Shaping a nanobody against a PemK/MazF family toxin

An arginine stands on one strand of the target site, sharing the surface with a tryptophan and a loop rich in acidic residues. The target is a PemK/MazF family toxin from a type II toxin-antitoxin system of a Deltaproteobacteria bacterium, and the binder is a nanobody of 121 residues. Every structure and binding outcome here is a computed prediction, not a laboratory measurement.

Target sequence: MHPAARKTVAEGAASLAPPVLPLKRGALHWVSLDKRRPAVILSPEIRNRLANDVIIVPCSTSARAMTWHVQLQRGEAGLSHACMAKCEQIATVPKSWDDPEELGRLSPGRMREVELAVLSALGILVPGVAP

Starting nanobody: QVQLVESGGGLVQAGGSLRLSCAASGFTFSLNRMRWYRQAPGKEREWVAAINAAGDRLYYADSVKGRFTISRDNAKNTVYLQMNSLKPEDTAVYYCNVDVMSPYADGERYWGQGTQVTVSA

Modelled complex:
Amino acid sequence: MHPAARKTVAEGAASLAPPVLPLKRGALHWVSLDKRRPAVILSPEIRNRLANDVIIVPCSTSARAMTWHVQLQRGEAGLSHACMAKCEQIATVPKSWDDPEELGRLSPGRMREVELAVLSALGILVPGVAP
Amino acid sequence: QVQLVESGGGLVQAGGSLRLSCAASGFTFSLNRMRWYRQAPGKEREWVAAINAAGDRLYYADSVKGRFTISRDNAKNTVYLQMNSLKPEDTAVYYCNVDVMSPYADGERYWGQGTQVTVSA
Repeated sequence: MHPAARKTVAEGAASLAPPVLPLKRGALHWVSLDKRRPAVILSPEIRNRLANDVIIVPCSTSARAMTWHVQLQRGEAGLSHACMAKCEQIATVPKSWDDPEELGRLSPGRMREVELAVLSALGILVPGVAP
Repeated sequence: QVQLVESGGGLVQAGGSLRLSCAASGFTFSLNRMRWYRQAPGKEREWVAAINAAGDRLYYADSVKGRFTISRDNAKNTVYLQMNSLKPEDTAVYYCNVDVMSPYADGERYWGQGTQVTVSA
């Protein structure tokens, strides 16, 4: 028996609230969109904490390669298959709570690629960075 | 083709223990996160626990943390839920779950048929 078993994060009463963990930028989570998809958390942690939703980039195994897509590899960030982060398909989704912990996390360099692909999809030029 | 088969449910008195099993087939078990959910009568299905593919990251809903333990045996394609210090509030049908991504479909969510756990006062 651990203190958590008799002392909940809320009040010591059995909570009906979904399990909640910080949603971190660059983490992958399964989300419910048109179907179940891995998605990269794009929004910053403070917004994720304060808002009822989060901003994500969905992943797809059936996407054609486009300049605003980032190819993620099998095994990367907890992925069981290679897939595309479709950075033009930015979406806001409710905080869903199937999995309060992430599948995994993109490396900082891979997250940078996602960030740049998002900016490219929006037509935003970053000085000193190739498109 | 994906099949998840839960077993080990039953009737138990409060404070007791049960161990649930979920035998999986039809996908590469060792590469996929596995989850347990439960659904009490008249309520929405709620998440209970999850375990990553390697079995070294374990996650629990606050309501079961410290009482339930998820584990897996990749050689047997089986995920387990050890439930201790059971309470009447744990009464539910328990479901095993996996989200599987494939080249033909962008993620499919699969459920077993469930196993009933009833905890009497």

Residues are numbered sequentially along each chain, and CDR1, CDR2 and CDR3 are the nanobody's binding loops. All mutations are in the binder. Each variant is made from, and compared with, the current lead, which at first is the starting nanobody.

1. Could R33W, replacing a CDR1 arginine that forms a salt bridge with target D99 and hydrogen-bonds to the backbone of target E101 and E102, cost the binder some grip? No, the predicted grip tightens, and this becomes the current lead. The tryptophan rests against target E101, E102 and L103. The pose shifts: binder R35 pairs with target E101 and binder R57 reaches the target E102 backbone, while binder Y37 loses its hydrogen bond to target D98. The new seating may matter as much as the ring itself.

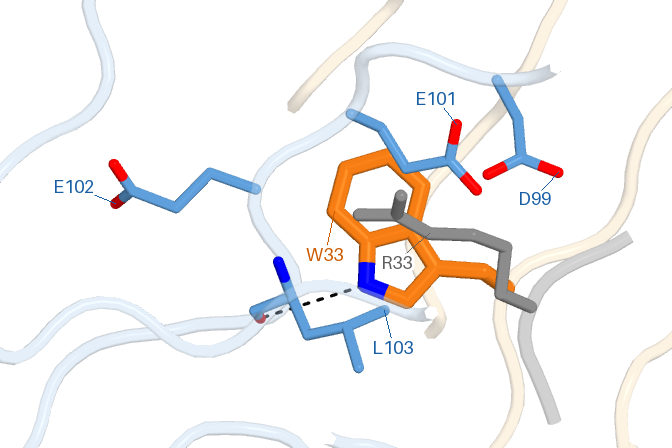
R33W, with the old side chain in gray, the new one in orange, and target D99, E101, E102 and L103 in blue. Here and below, any dashes link polar atoms that lie close in one sampled model; the discussion ignores those that don't recur across predictions.

2. Do L31E and S102D weaken or strengthen the grip, given that L31 in CDR1 lies against target R74 and S80, while S102 in CDR3 touches target H81 and bonds through its backbone to target T61? They weaken the predicted grip greatly, and the binder cannot be placed reliably. Either new carboxylate may be costly to shield from water, but their effects cannot be separated.

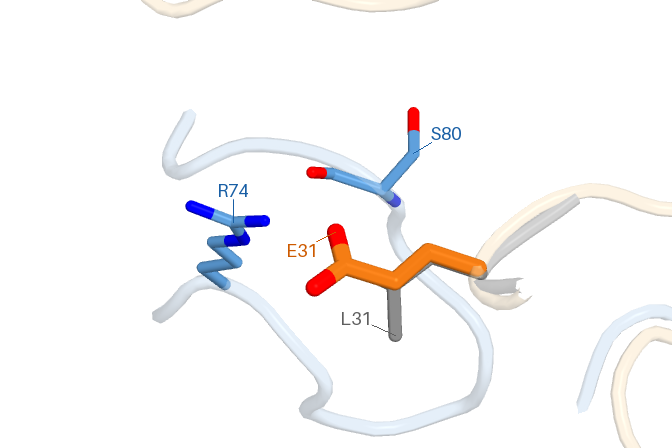
L31E laid onto the earlier pose, beside target R74 and S80.

3. Is D106P favourable, where the CDR3 aspartate pairs with target R37, hydrogen-bonds to target S60 and T61, and bonds through its backbone to target K35? No, it is predicted to be highly unfavourable, and no dependable pose emerges. Proline has neither a carboxylate nor a backbone NH, so it probably removes bonds that this version of the binder relies on.

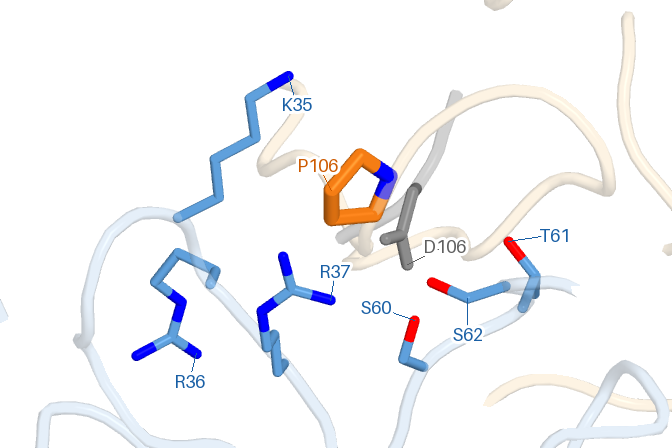
D106P with target K35, R37, S60 and T61.

4. Is the combination L31V, R35Y, D99R and D106N affinity-enhancing, affinity-reducing or neutral? Besides the L31 and D106 contacts just described, it alters R35 in CDR1, paired with target D99 and E101, and the binder's own D99 in CDR3, which meets target W30 and pairs with target R36. The prediction is sharply affinity-reducing, with no trustworthy pose. Disrupted charge pairing is a plausible cause, though no single mutation can be blamed.

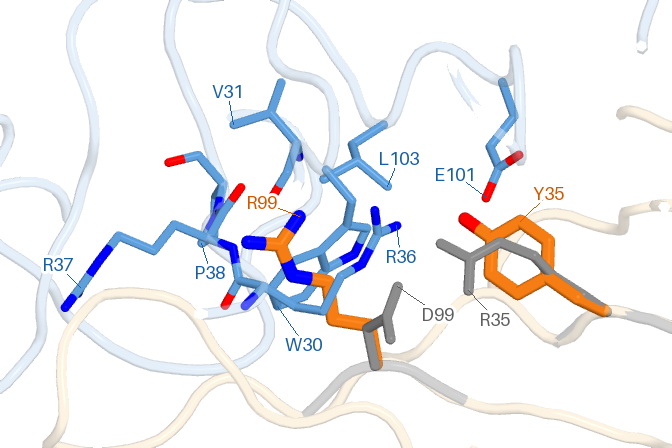
D99R and R35Y laid onto the earlier pose, near target W30, R36 and E101.

5. Could D99K alone cost some grip, where the binder's aspartate pairs with target R36 but also sits near the like charge of target D99? Yes, the modelled grip loosens drastically, and the binder's position becomes uncertain. Lysine would face target R36 with a positive charge, which likely outweighs any relief of repulsion between the aspartates.

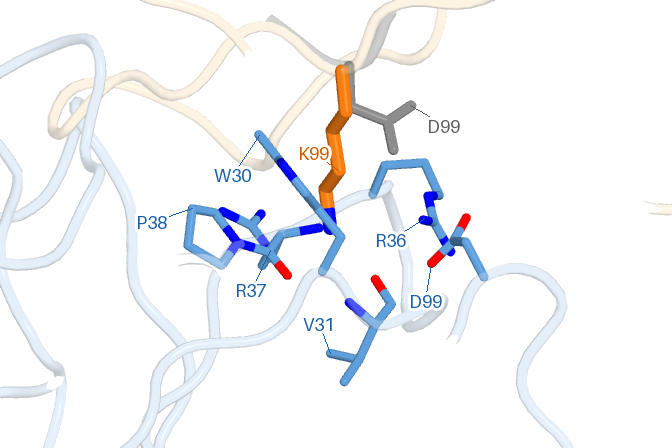
D99K laid onto the earlier pose, near target W30, R36 and D99.

6. Are Y104S and A105S favourable, at CDR3 positions with no lasting hold on the target? Yes, the pair is predicted to be favourable, and both join the current lead. S104 still has no regular partner, S105 grazes target K35 and T61, and binder M101 gains contact with target L79. Small polar residues may let the loop settle differently, but their own contacts do little to explain the gain.

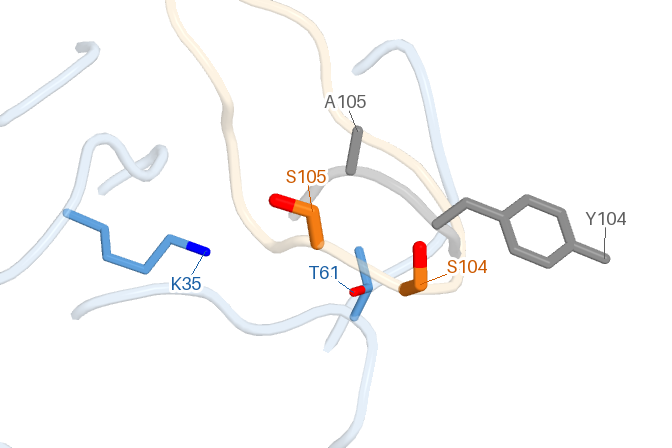
Y104S and A105S with target K35 and T61.

7. Do R35W and G107N weaken or strengthen the grip, when R35 pairs with target D99 and E101, and G107 in CDR3 bonds backbone to backbone with target R36? They weaken it severely in the prediction, leaving no credible pose. Lost charge pairing at position 35, crowding at position 107, or both could be responsible.

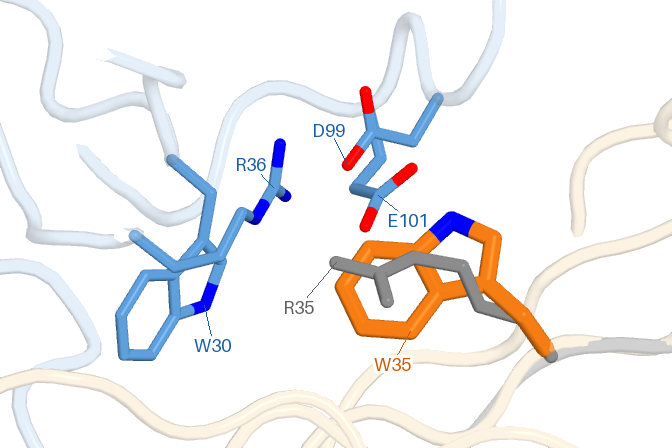
R35W laid onto the earlier pose, near target W30, R36, D99 and E101.

8. Is D106P favourable beside the new serines, with the aspartate still engaging target R37, S60 and T61? No, the computed result is strongly unfavourable, and the binder finds no clear placement. The serines apparently do not compensate for the aspartate's missing polar bonds.

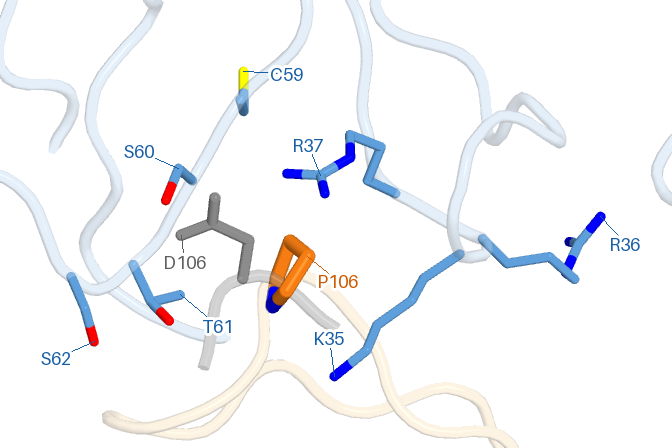
D106P with target R37, C59, S60 and T61.

9. Is W33R, which restores arginine where tryptophan lies against target E101, E102 and L103, affinity-enhancing, affinity-reducing or neutral? It is predicted to be strongly affinity-reducing. The arginine forms salt bridges with target D99 and E101 and still touches target L103, but the pose moves. Binder R57 leaves the target E102 backbone and nears the like charge of target R105, while binder M101 and S102 lose their links to target L79 and T61, respectively. Attractive local charge pairs seem to come at the expense of the wider fit.

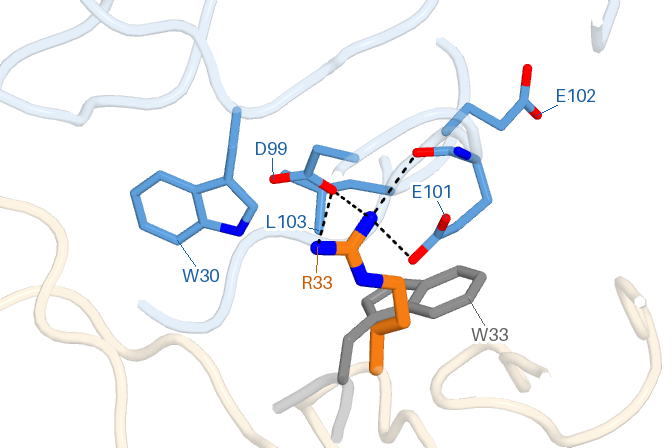
W33R with target D99, E101, E102 and L103.

10. Could R35F cost some grip, given that the arginine pairs with target D99 and E101 yet lies close to the positive target R36? Yes, the predicted grip loosens greatly, with no reliable pose. This mutation isolates position 35 and suggests that pairing with the acidic loop is worth more than avoiding the nearby like charge.

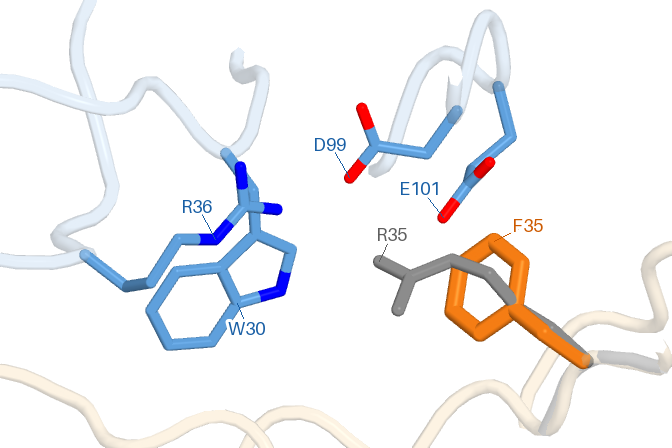
R35F laid onto the earlier pose, near target R36, D99 and E101.

11. Is G107D favourable, placing an acid where glycine bonds to the backbone of target R36? No, it is modelled as very unfavourable, and the complex has no settled arrangement. Despite the positive target residues nearby, this close backbone approach may leave no room for a side chain, or may need a bend that glycine adopts most easily.

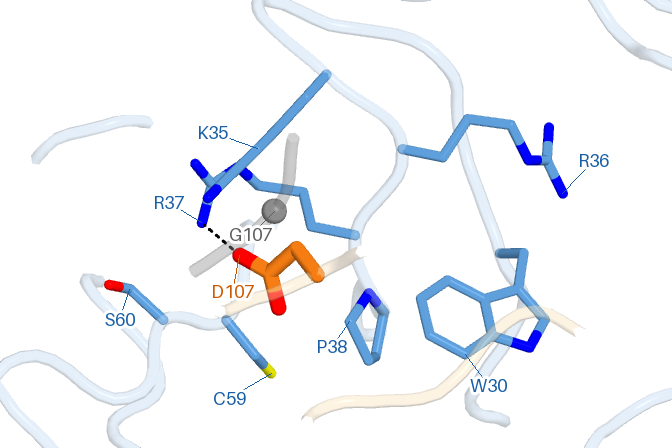
G107D with target K35, R36, R37 and P38.

12. Are D106M and G107V together affinity-enhancing, affinity-reducing or neutral, replacing both the aspartate that holds target R37, S60 and T61 and the glycine that meets target R36? Predicted affinity falls steeply, and no convincing pose remains. Branched valine could obstruct the backbone pairing, but the loss of the aspartate may contribute too.

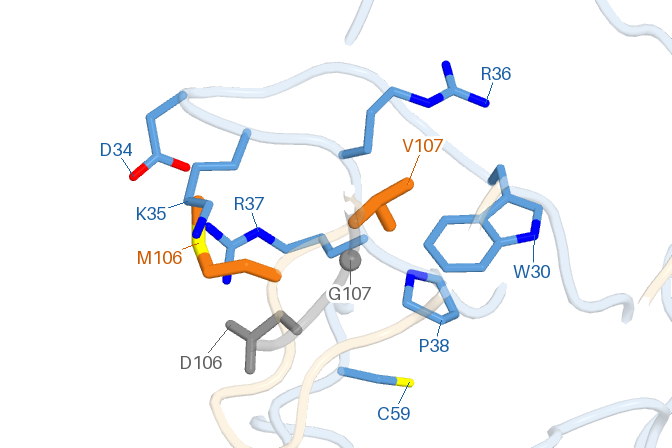
D106M and G107V laid onto the earlier pose, near target K35, R36 and R37.

13. Could W33Q cost some grip by removing the ring that rests on target E101, E102 and L103? No, the computed grip tightens, making this the current lead. Glutamine hydrogen-bonds to target E101 and keeps contact with target L103. Binder framework residues Y37 and W47 gain hydrogen bonds to target D99 and E101, respectively, although binder R57 lets go of target E102 and binder R109 of target D98. Since tryptophan and glutamine both improve on arginine, an uncharged residue appears to suit this spot, with the slimmer amide perhaps fitting the acidic loop better.

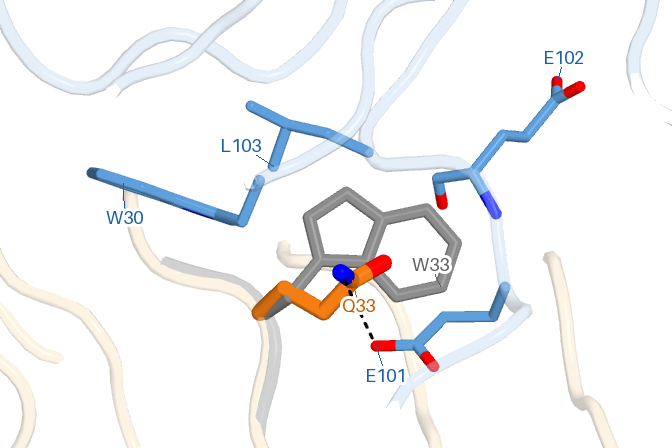
W33Q with the old binder laid onto the new pose, beside target E101, E102 and L103.

14. Do Q33R and D106P weaken or strengthen the grip, when Q33 meets target E101 and L103, and D106 pairs with target K35 and R37 and bonds to target S60 and T61? They weaken the predicted grip greatly, and the pose is unresolved. Each replacement residue has fared poorly before, so either or both may be at work.

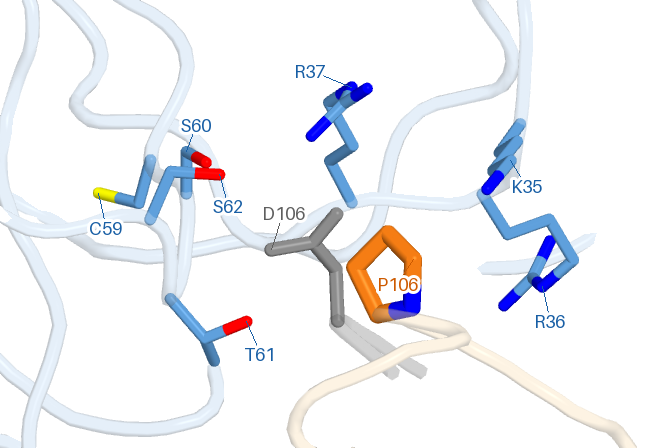
D106P with target K35, R37, S60 and T61.

15. Is the set L31I, D99L, M101E and D106A favourable? Binder L31 touches target R74 and S80, binder D99 and D106 pair with the target's basic K35 to R37 stretch, and M101 in CDR3 nestles among target W30, P38, L79, H81 and C83. No, the set is predicted to be highly unfavourable, with no dependable placement. Removing salt bridges and putting a charge in a largely nonpolar pocket are both plausible causes.

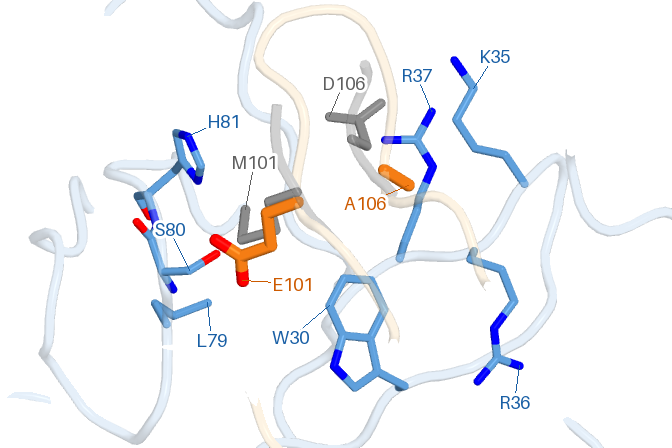
D106A and M101E laid onto the earlier pose, near target W30, K35, R37, L79 and H81.

16. Is the combination N32T, A53G, L58I and D106P affinity-enhancing, affinity-reducing or neutral? N32 in CDR1 only brushes target S80, A53 and L58 in CDR2 have no regular target partners, and D106 engages target K35, R37, S60 and T61. The prediction is affinity-enhancing, and all four enter the current lead. Proline lies against target K35 and R37 without the aspartate's polar bonds, while the other three add no contacts. Binder Q33 gains a hydrogen bond to the target E102 backbone, and the binder P103 backbone gains one to target T61, as binder M101 loses its backbone bond to target H81. The companion mutations may help accommodate proline, but the contacts do not show how, and none can take the credit alone.

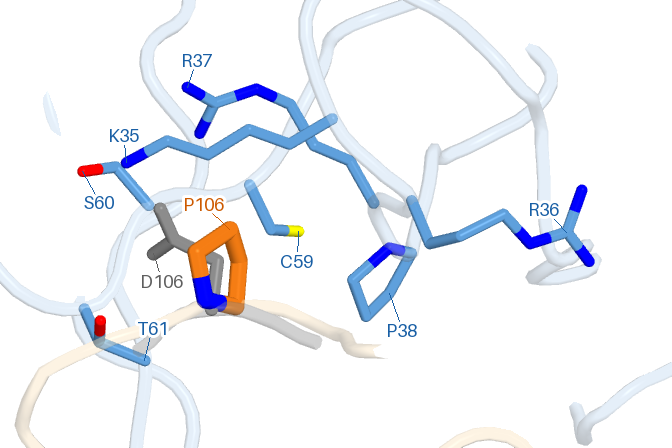
D106P with target K35, R36, R37 and T61.

17. Could R57N cost some grip, where the CDR2 arginine only skims target E102 and G104? No, the predicted grip stays about as before, and the current lead is kept. Asparagine makes no lasting contact, binder M101 picks up target S80, and binder Q33 loses its bond to target E102. Position 57 seems peripheral in this pose.

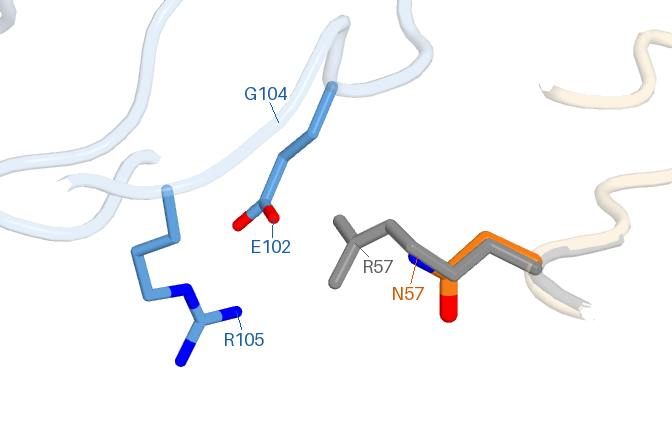
R57N with target E102, G104 and R105.

18. Does M101W weaken or strengthen the grip, enlarging the side chain held among target W30, P38, L79, H81 and C83? It weakens the modelled grip, so methionine stays. Tryptophan keeps target W30, P38 and C83, reaches target C59, S60 and T61, and bonds through its backbone to target H81. The pose shifts, however, and binder Q33, Y37 and P103 lose hydrogen bonds to target E102, D99 and T61, respectively. The larger ring probably displaces the binder at a cost that new contacts, including those with target D98, do not repay.

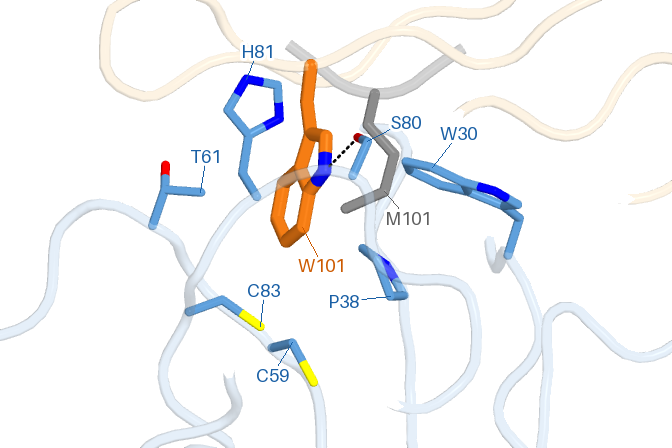
M101W with target W30, P38, T61, H81 and C83.

The best design overall is variant 16, which is predicted to bind far better than the starting nanobody. It carries N32T, R33Q, A53G, L58I, Y104S, A105S and D106P.

Its sequence: QVQLVESGGGLVQAGGSLRLSCAASGFTFSLTQMRWYRQAPGKEREWVAAINGAGDRIYYADSVKGRFTISRDNAKNTVYLQMNSLKPEDTAVYYCNVDVMSPSSPGERYWGQGTQVTVSA

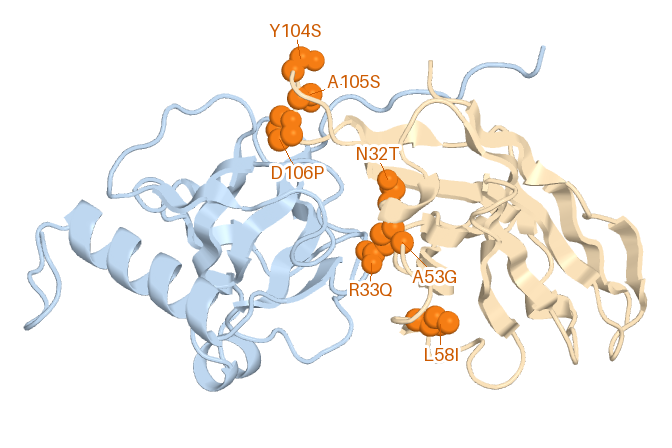
The whole final complex, with the target in pale blue, the binder in pale orange and side chains that differ from the start as orange spheres.

The predictions favour a binder that matches both charged patches of the target, with binder R35 facing target D99 and E101, and binder D99 facing target R36. They favour flexible, nonpolar methionine at binder position 101 for the pocket around target W30, and glycine at 107 for backbone pairing with target R36. At binder position 33, neutral glutamine does best of the residues tried, joined along the acidic loop by binder Y37, W47 and Y59. The final model also has binder L31 against target R74 and S80, and backbone bonds from binder V2, R109 and W111 to the target's N-terminal segment, though no variant isolates these contacts.

The changes to avoid in the binder, according to the predictions, are arginine at 33, an aromatic ring at 35, a positive charge at 99, tryptophan's bulk at 101 and the replacement of glycine at 107. Position 106 depends on context: the predictions favour aspartate in the earlier designs and accept proline only in the variant that also carries T32, G53 and I58.